# Tuning a nanobody against a Like-Sm protein

The target is the core of a Like-Sm ribonucleoprotein from Thermoprotei, a member of a family known for forming RNA-binding rings. The site covers the surface of several beta strands and their neighboring loops.

Target sequence: MARGQEKGKLNLENPLKYLRAAVDNVVLVRLKDGNEYVGKLVFTDNTMNLILDDCTELSPETGEPVAKYGRIMIRGSYVLFISLDYHKVMK

Starting nanobody: QVQLVESGGGLVQAGGSLRLSCAASGFTSPPYVLAWYRQAPGKEREWVAAIIVVVDKLKYADSVKGRFTISRDNAKNTVYLQMNSLKPEDTAVYYCYVSSSDGYWGQGTQVTVSA

Backbone model:
Amino acid sequence: MARGQEKGKLNLENPLKYLRAAVDNVVLVRLKDGNEYVGKLVFTDNTMNLILDDCTELSPETGEPVAKYGRIMIRGSYVLFISLDYHKVMK
Amino acid sequence: QVQLVESGGGLVQAGGSLRLSCAASGFTSPPYVLAWYRQAPGKEREWVAAIIVVVDKLKYADSVKGRFTISRDNAKNTVYLQMNSLKPEDTAVYYCYVSSSDGYWGQGTQVTVSA
């Protein structure tokens, strides 16, 4: 097992580097209220404000896909974590 | 043109198994979420299972956990629902759902579980 990196977590030293590299890729975003959104990341900034395209909302209780949006903006202060496909992002 | 075609439904006795397939074609964007829903007569459509593609995570409704398994075959562009230990309350029309640039539904396949 490789030392120093947990499965599915962003590197704490440079989280914004990985997030910027994920622009134009699909990400999962968990908000502090438990809601999750899956969509294409089209914008991020230094305070982790996000714009997602083609977004699917997932129920916090069940994981059920409950809504589809064309584009949403998420304020960075509401973000709990962001999951990305490391292999696609860091190619 | 996007198409989702479900198959594999049928009549089965309680305790039996079925595997549903959903063949996808015409997509220009990769899928974000793959899911199965079902609708029994006189009831609202309810979610059954999903794959969250970016994290390769499987999710299930409580009523089917341990009995149903969702999976996919990327080479065939096909989503599966393996249904084991079937009960009469699983009787419904089962629908495939794919979320990508938009949300797409199949036309459904009937599953009937007799006592």

Residues are numbered sequentially along each chain, with no antibody numbering scheme. The structures here are modeled, and the effects on binding are estimates that no experiment has checked.

At the start, the nanobody's CDR1 lies near target Val26 and Thr56, CDR2 reaches Leu28, and CDR3 meets Lys68. Framework residues rest against the target loop from Pro60 to Pro65. Every mutation is in the nanobody, and each variant is built on and compared with the current lead, the best design so far.

1. Leu58→Thr/Ser99→Leu/Ser101→Pro makes the nanobody bind far better in the prediction. In CDR3, Leu99 gives up serine's hydrogen bonds to target Thr56 and Lys68 but still packs against Thr56. Pro101 settles against target Asp54, which serine only grazed, and may stiffen the loop. Position 58 in CDR2 has no lasting contact either way. In CDR1, Tyr32 gains a hydrogen bond to the backbone of target Asp54, and Val33 shifts onto target Leu58. No single mutation can take the credit, and all three enter the current lead.

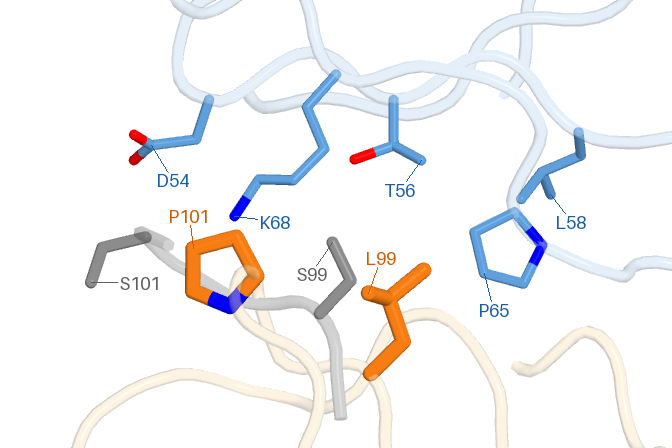
Ser99→Leu and Ser101→Pro near target Asp54, Thr56 and Lys68, with old side chains gray, new ones orange and target residues blue. Throughout, dashed lines are the polar contacts of just the one model drawn; the text goes by what most predictions agree on, which may be fewer bonds.

2. Let's talk about Tyr97→Leu. It is predicted to hurt binding badly. Tyr97, at the base of CDR3, rests against target Pro65, and with leucine the model finds no reliable binding arrangement. Aromatic rings pair well with proline, so leucine's greasiness is probably a poor substitute for that flat face.

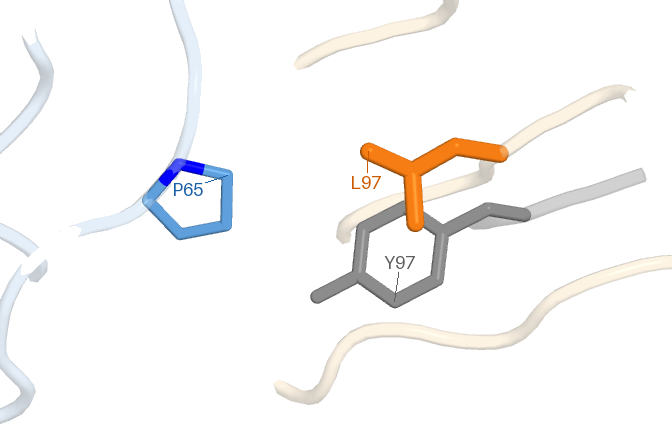
Tyr97→Leu beside target Pro65.

3. Gly103→Asp appears beneficial to predicted binding. This CDR3 glycine has no lasting contact, whereas aspartate forms a salt bridge with target Lys68. The nanobody's Asp102 loses its own bridge to that lysine, and the backbone of Pro101 gains a hydrogen bond to it. Position 103 may simply offer the charge at a better angle. Asp103 joins the current lead.

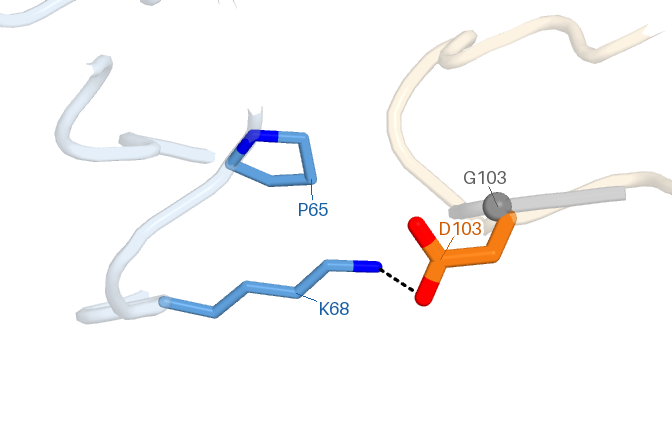
Gly103→Asp with target Pro65 and Lys68.

4. With Tyr97→Glu, the nanobody is expected to bind far worse. The ring that covers target Pro65 gives way to a flexible, charged side chain, and no convincing complex emerges. Since both leucine and glutamate lose out, the missing ring is the likeliest common cause.

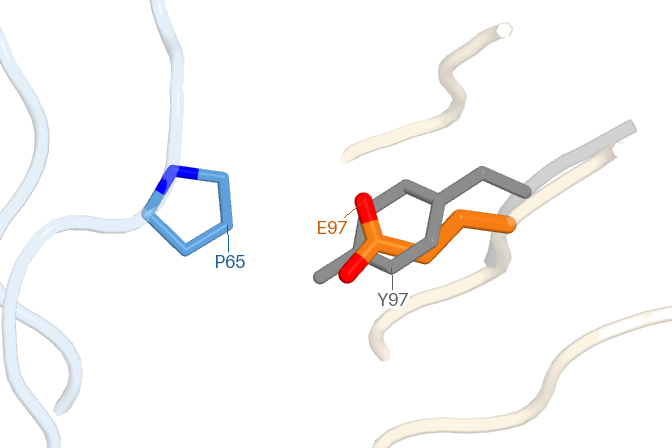
Tyr97→Glu next to target Pro65.

5. Next is Asp103→Trp, which sharply weakens modeled binding. Tryptophan cannot replace aspartate's salt bridge to target Lys68, and the nanobody's placement becomes uncertain. Uncharged glycine does allow a complex here, so bulk probably adds to the cost of losing the charge.

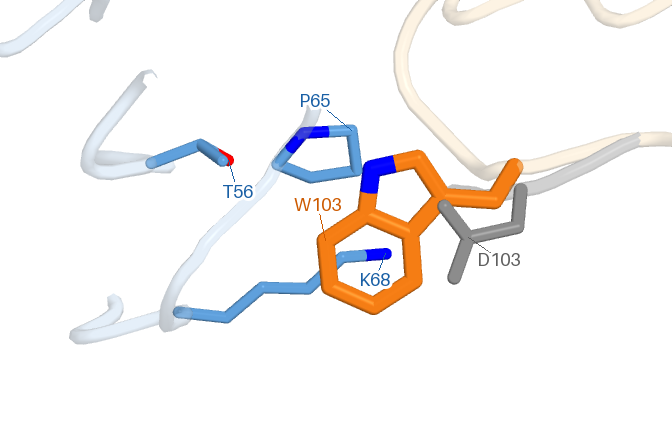
Asp103→Trp laid onto the earlier design's pose, near target Thr56, Pro65 and Lys68.

6. Val55→Ser/Lys59→Pro/Pro101→Tyr looks highly detrimental to predicted binding. In the current lead's CDR2, Val55 only brushes target Ser83, while Lys59 hydrogen-bonds to the backbone of target Pro60 and leans on Thr62. Proline cannot donate that bond, and tyrosine is much larger than the Pro101 that fits against target Asp54. With no dependable structure, the three effects cannot be separated.

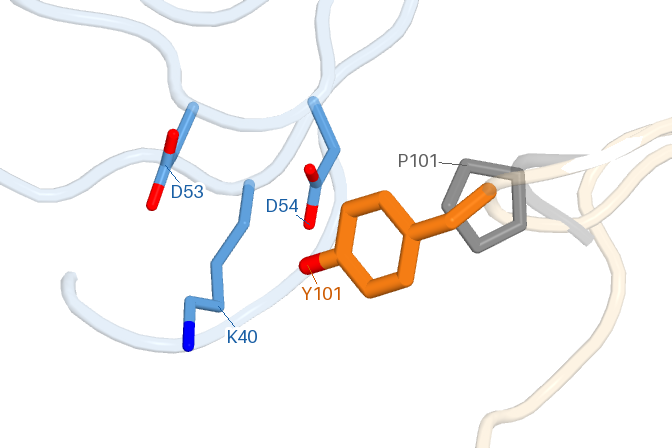
Pro101→Tyr laid onto the earlier design's pose, by target Lys40, Asp53 and Asp54.

7. Lys59→Tyr gives a nanobody computed to bind far worse. The ring spreads over target Glu61, Thr62 and Gly63, and the nanobody's Ile52 and Val55 pick up packing on target Leu58 and Leu28. But the hydrogen bond to the backbone of target Pro60 is gone, as is a positive charge beside an acidic loop. Those losses seem to outweigh the extra packing.

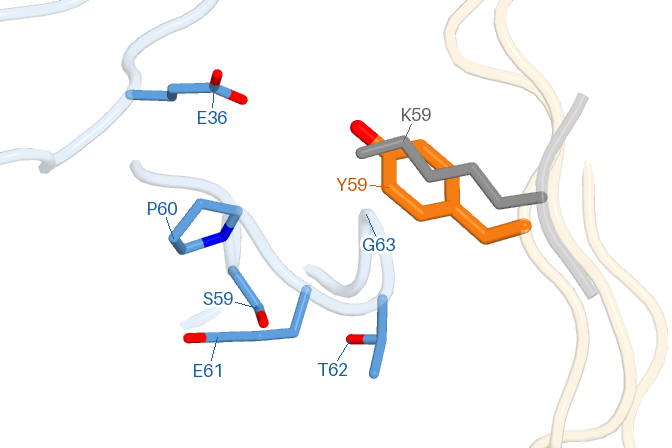
Lys59→Tyr along the target loop at Pro60, Glu61, Thr62 and Gly63.

8. Consider Pro101→His. It lowers predicted binding steeply. Proline sits against target Asp54 while its backbone accepts a hydrogen bond from Lys68, and histidine yields no trustworthy complex. Both histidine and tyrosine are bulkier and free up the backbone, which suggests this spot suits something compact and rigid.

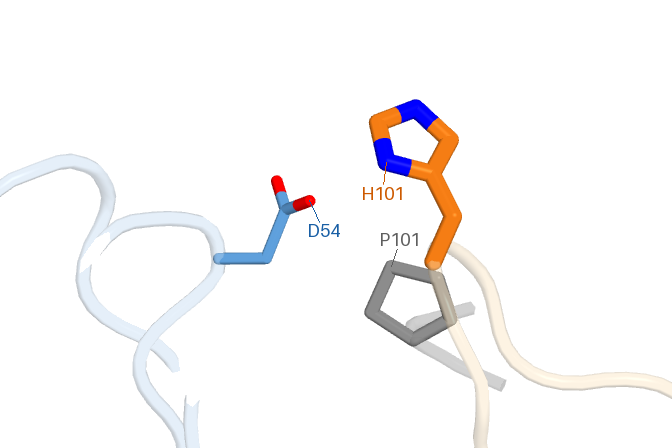
Pro101→His beside target Asp54.

9. Tyr32→Asn/Val54→Ile/Leu99→Ser appears very damaging to modeled binding. In the current lead, Tyr32 covers target Val26, Val38, Gly39 and Thr56 and bonds to the Asp54 backbone. The nanobody's Val54, in CDR2, packs against target Val27, Leu28 and Asp85, and Leu99 against Thr56. The variant shrinks two side chains, enlarges the third and cannot be placed with confidence, leaving the blame unassigned.

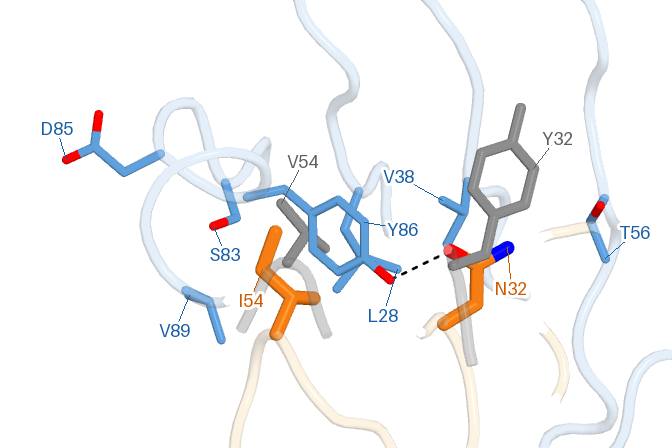
Tyr32→Asn and Val54→Ile among target Leu28, Val38, Thr56, Ser83 and Asp85.

10. Tyr32→Phe is predicted to make the nanobody bind far worse. The ring still lies on target Val26, Val38 and Gly39, but it merely packs against Asp54 instead of bonding to its backbone, and it leaves Thr56. The nanobody's Tyr37 also loses its packing on target Glu64. Only a hydroxyl has been removed, so that group likely anchors the ring.

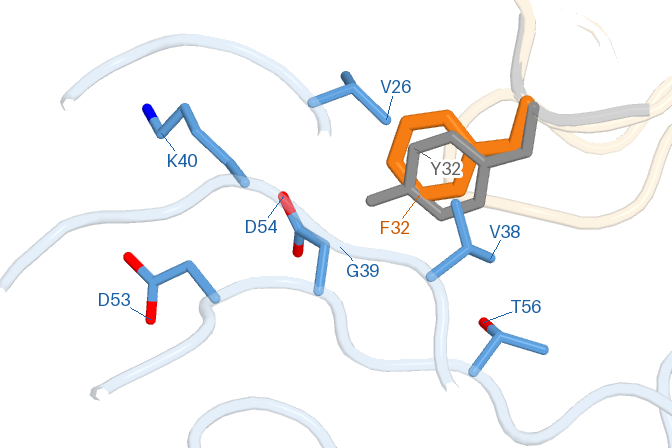
Tyr32→Phe over target Val26, Val38, Gly39, Asp54 and Thr56.

11. Now for Leu99→Ile, which hurts computed binding severely. Leucine packs against target Thr56, yet its isomer produces no reliable complex. That one contact doesn't explain so large a drop, though isoleucine's branching close to the backbone may distort CDR3.

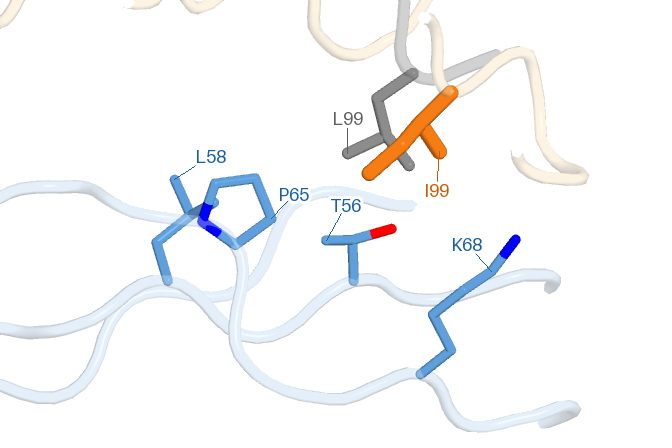
Leu99→Ile near target Thr56, Leu58, Pro65 and Lys68.

12. Tyr32→Val looks strongly unfavorable for predicted binding. Valine is probably too short to span the patch from target Val26 to Thr56, and it has no hydroxyl for the Asp54 backbone. Unlike phenylalanine, it leaves the binding arrangement unresolved, hinting that the ring matters too.

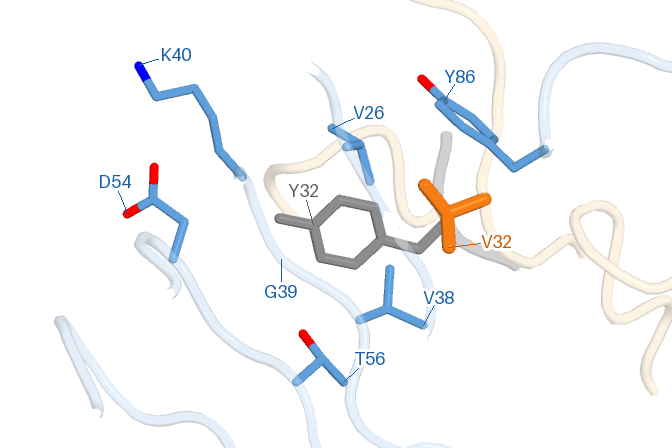
Tyr32→Val facing target Val26, Val38, Asp54 and Thr56.

13. Tyr32→Pro leaves the nanobody binding far worse in the model, with no credible placement. Proline offers neither the broad face that covers target Val26, Val38 and Gly39 nor a hydrogen-bond donor for Asp54. It may also bend CDR1 out of shape.

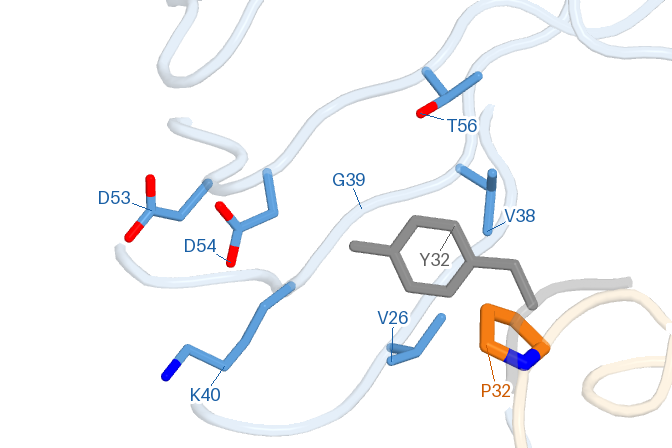
Tyr32→Pro laid onto the earlier design's pose, near target Val26, Val38, Gly39 and Asp54.

14. Take Val33→Ala/Asp102→Glu/Asp103→Trp. It is expected to weaken binding greatly, and the complex is again uncertain. Alanine trims a side chain that packs on target Leu58, glutamate lengthens one that hardly reaches Lys68, and tryptophan removes the salt bridge to that lysine. Trp103 alone causes a large predicted loss, so little can be concluded about the other two.

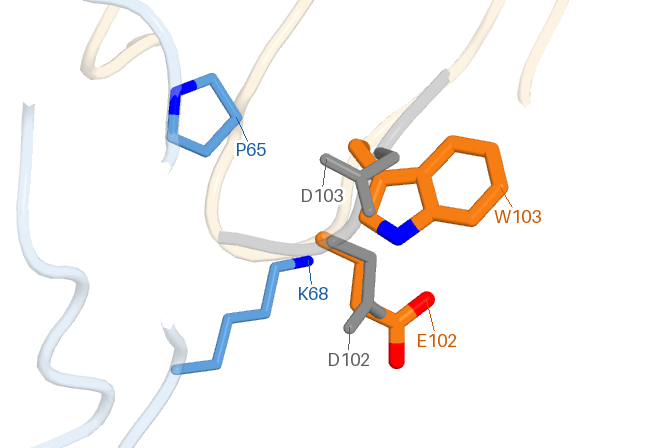
Asp102→Glu and Asp103→Trp laid onto the earlier design's pose, with target Pro65 and Lys68.

15. Val55→Asn appears to benefit predicted binding. Where valine only skims target Ser83, asparagine packs against it and forms a hydrogen bond, a natural match for a polar neighbor. The nanobody's Val54 also gains contact with Ser83, and its framework Trp47 bonds to the backbone of target Thr62, while Ile52 loosens from target Gly63. Asn55 goes into the current lead.

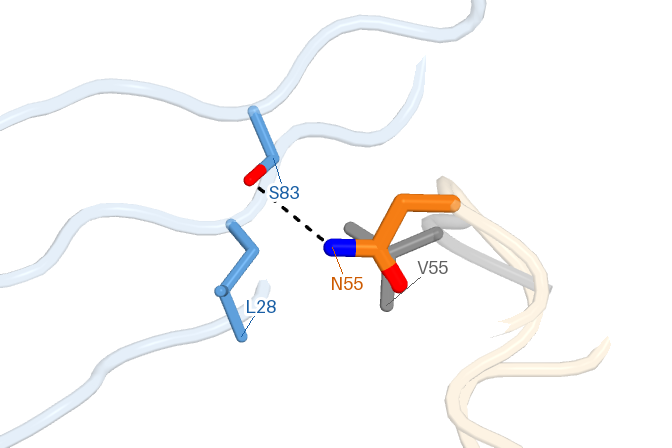
Val55→Asn near target Leu28 and Ser83.

16. Val33→Ile/Ile52→Leu/Asn55→Glu makes the nanobody bind far worse by prediction. Ile33 keeps target Leu58 and adds Pro65, while position 52 stays at the fringe of the interface. Glu55 retains the bond to target Ser83 and packs on Leu28, but brings a negative charge close to Glu36. The nanobody also loses the Trp47 hydrogen bond and some packing from Tyr32 and Val54. Repulsion is a plausible culprit, though none of these mutations is tested alone.

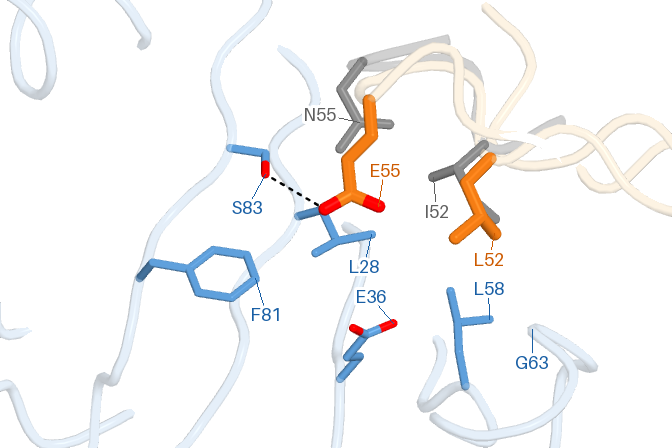
Ile52→Leu and Asn55→Glu with target Leu28, Glu36, Leu58 and Ser83.

The best design overall is variant 15, which carries Val55→Asn/Leu58→Thr/Ser99→Leu/Ser101→Pro/Gly103→Asp. It has a confidently modeled interface and is predicted to bind far better than the starting nanobody.

Final nanobody: QVQLVESGGGLVQAGGSLRLSCAASGFTSPPYVLAWYRQAPGKEREWVAAIIVVNDKTKYADSVKGRFTISRDNAKNTVYLQMNSLKPEDTAVYYCYVLSPDDYWGQGTQVTVSA

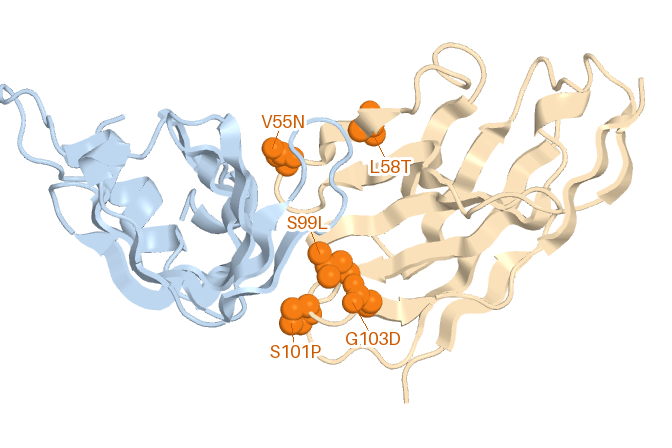
The whole final complex, with the target pale blue, the nanobody pale orange and side chains that differ from the start as orange spheres.

So what does this target want? The predictions favor tyrosine at nanobody position 32, with a ring for the target's Val26, Val38 and Gly39 patch and a hydroxyl for the Asp54 backbone. In CDR3, they favor aromatic Tyr97 against target Pro65, Leu99 on Thr56, compact Pro101 by Asp54, and acidic Asp103 facing Lys68. In CDR2, they favor neutral, polar Asn55 at target Ser83 and Lys59 bonding to the Pro60 backbone. The nanobody's Val33, Tyr37, Trp47 and Val54 complete the modeled interface, though none is tested alone.

The predictions argue against removing the ring at 32 or 97, adding bulk at 101 or 103, and trading Lys59's hydrogen bond for aromatic packing. More tentatively, they discourage a negative charge at 55, near target Glu36. Even swaps as modest as Tyr32→Phe and Leu99→Ile carry a large predicted cost.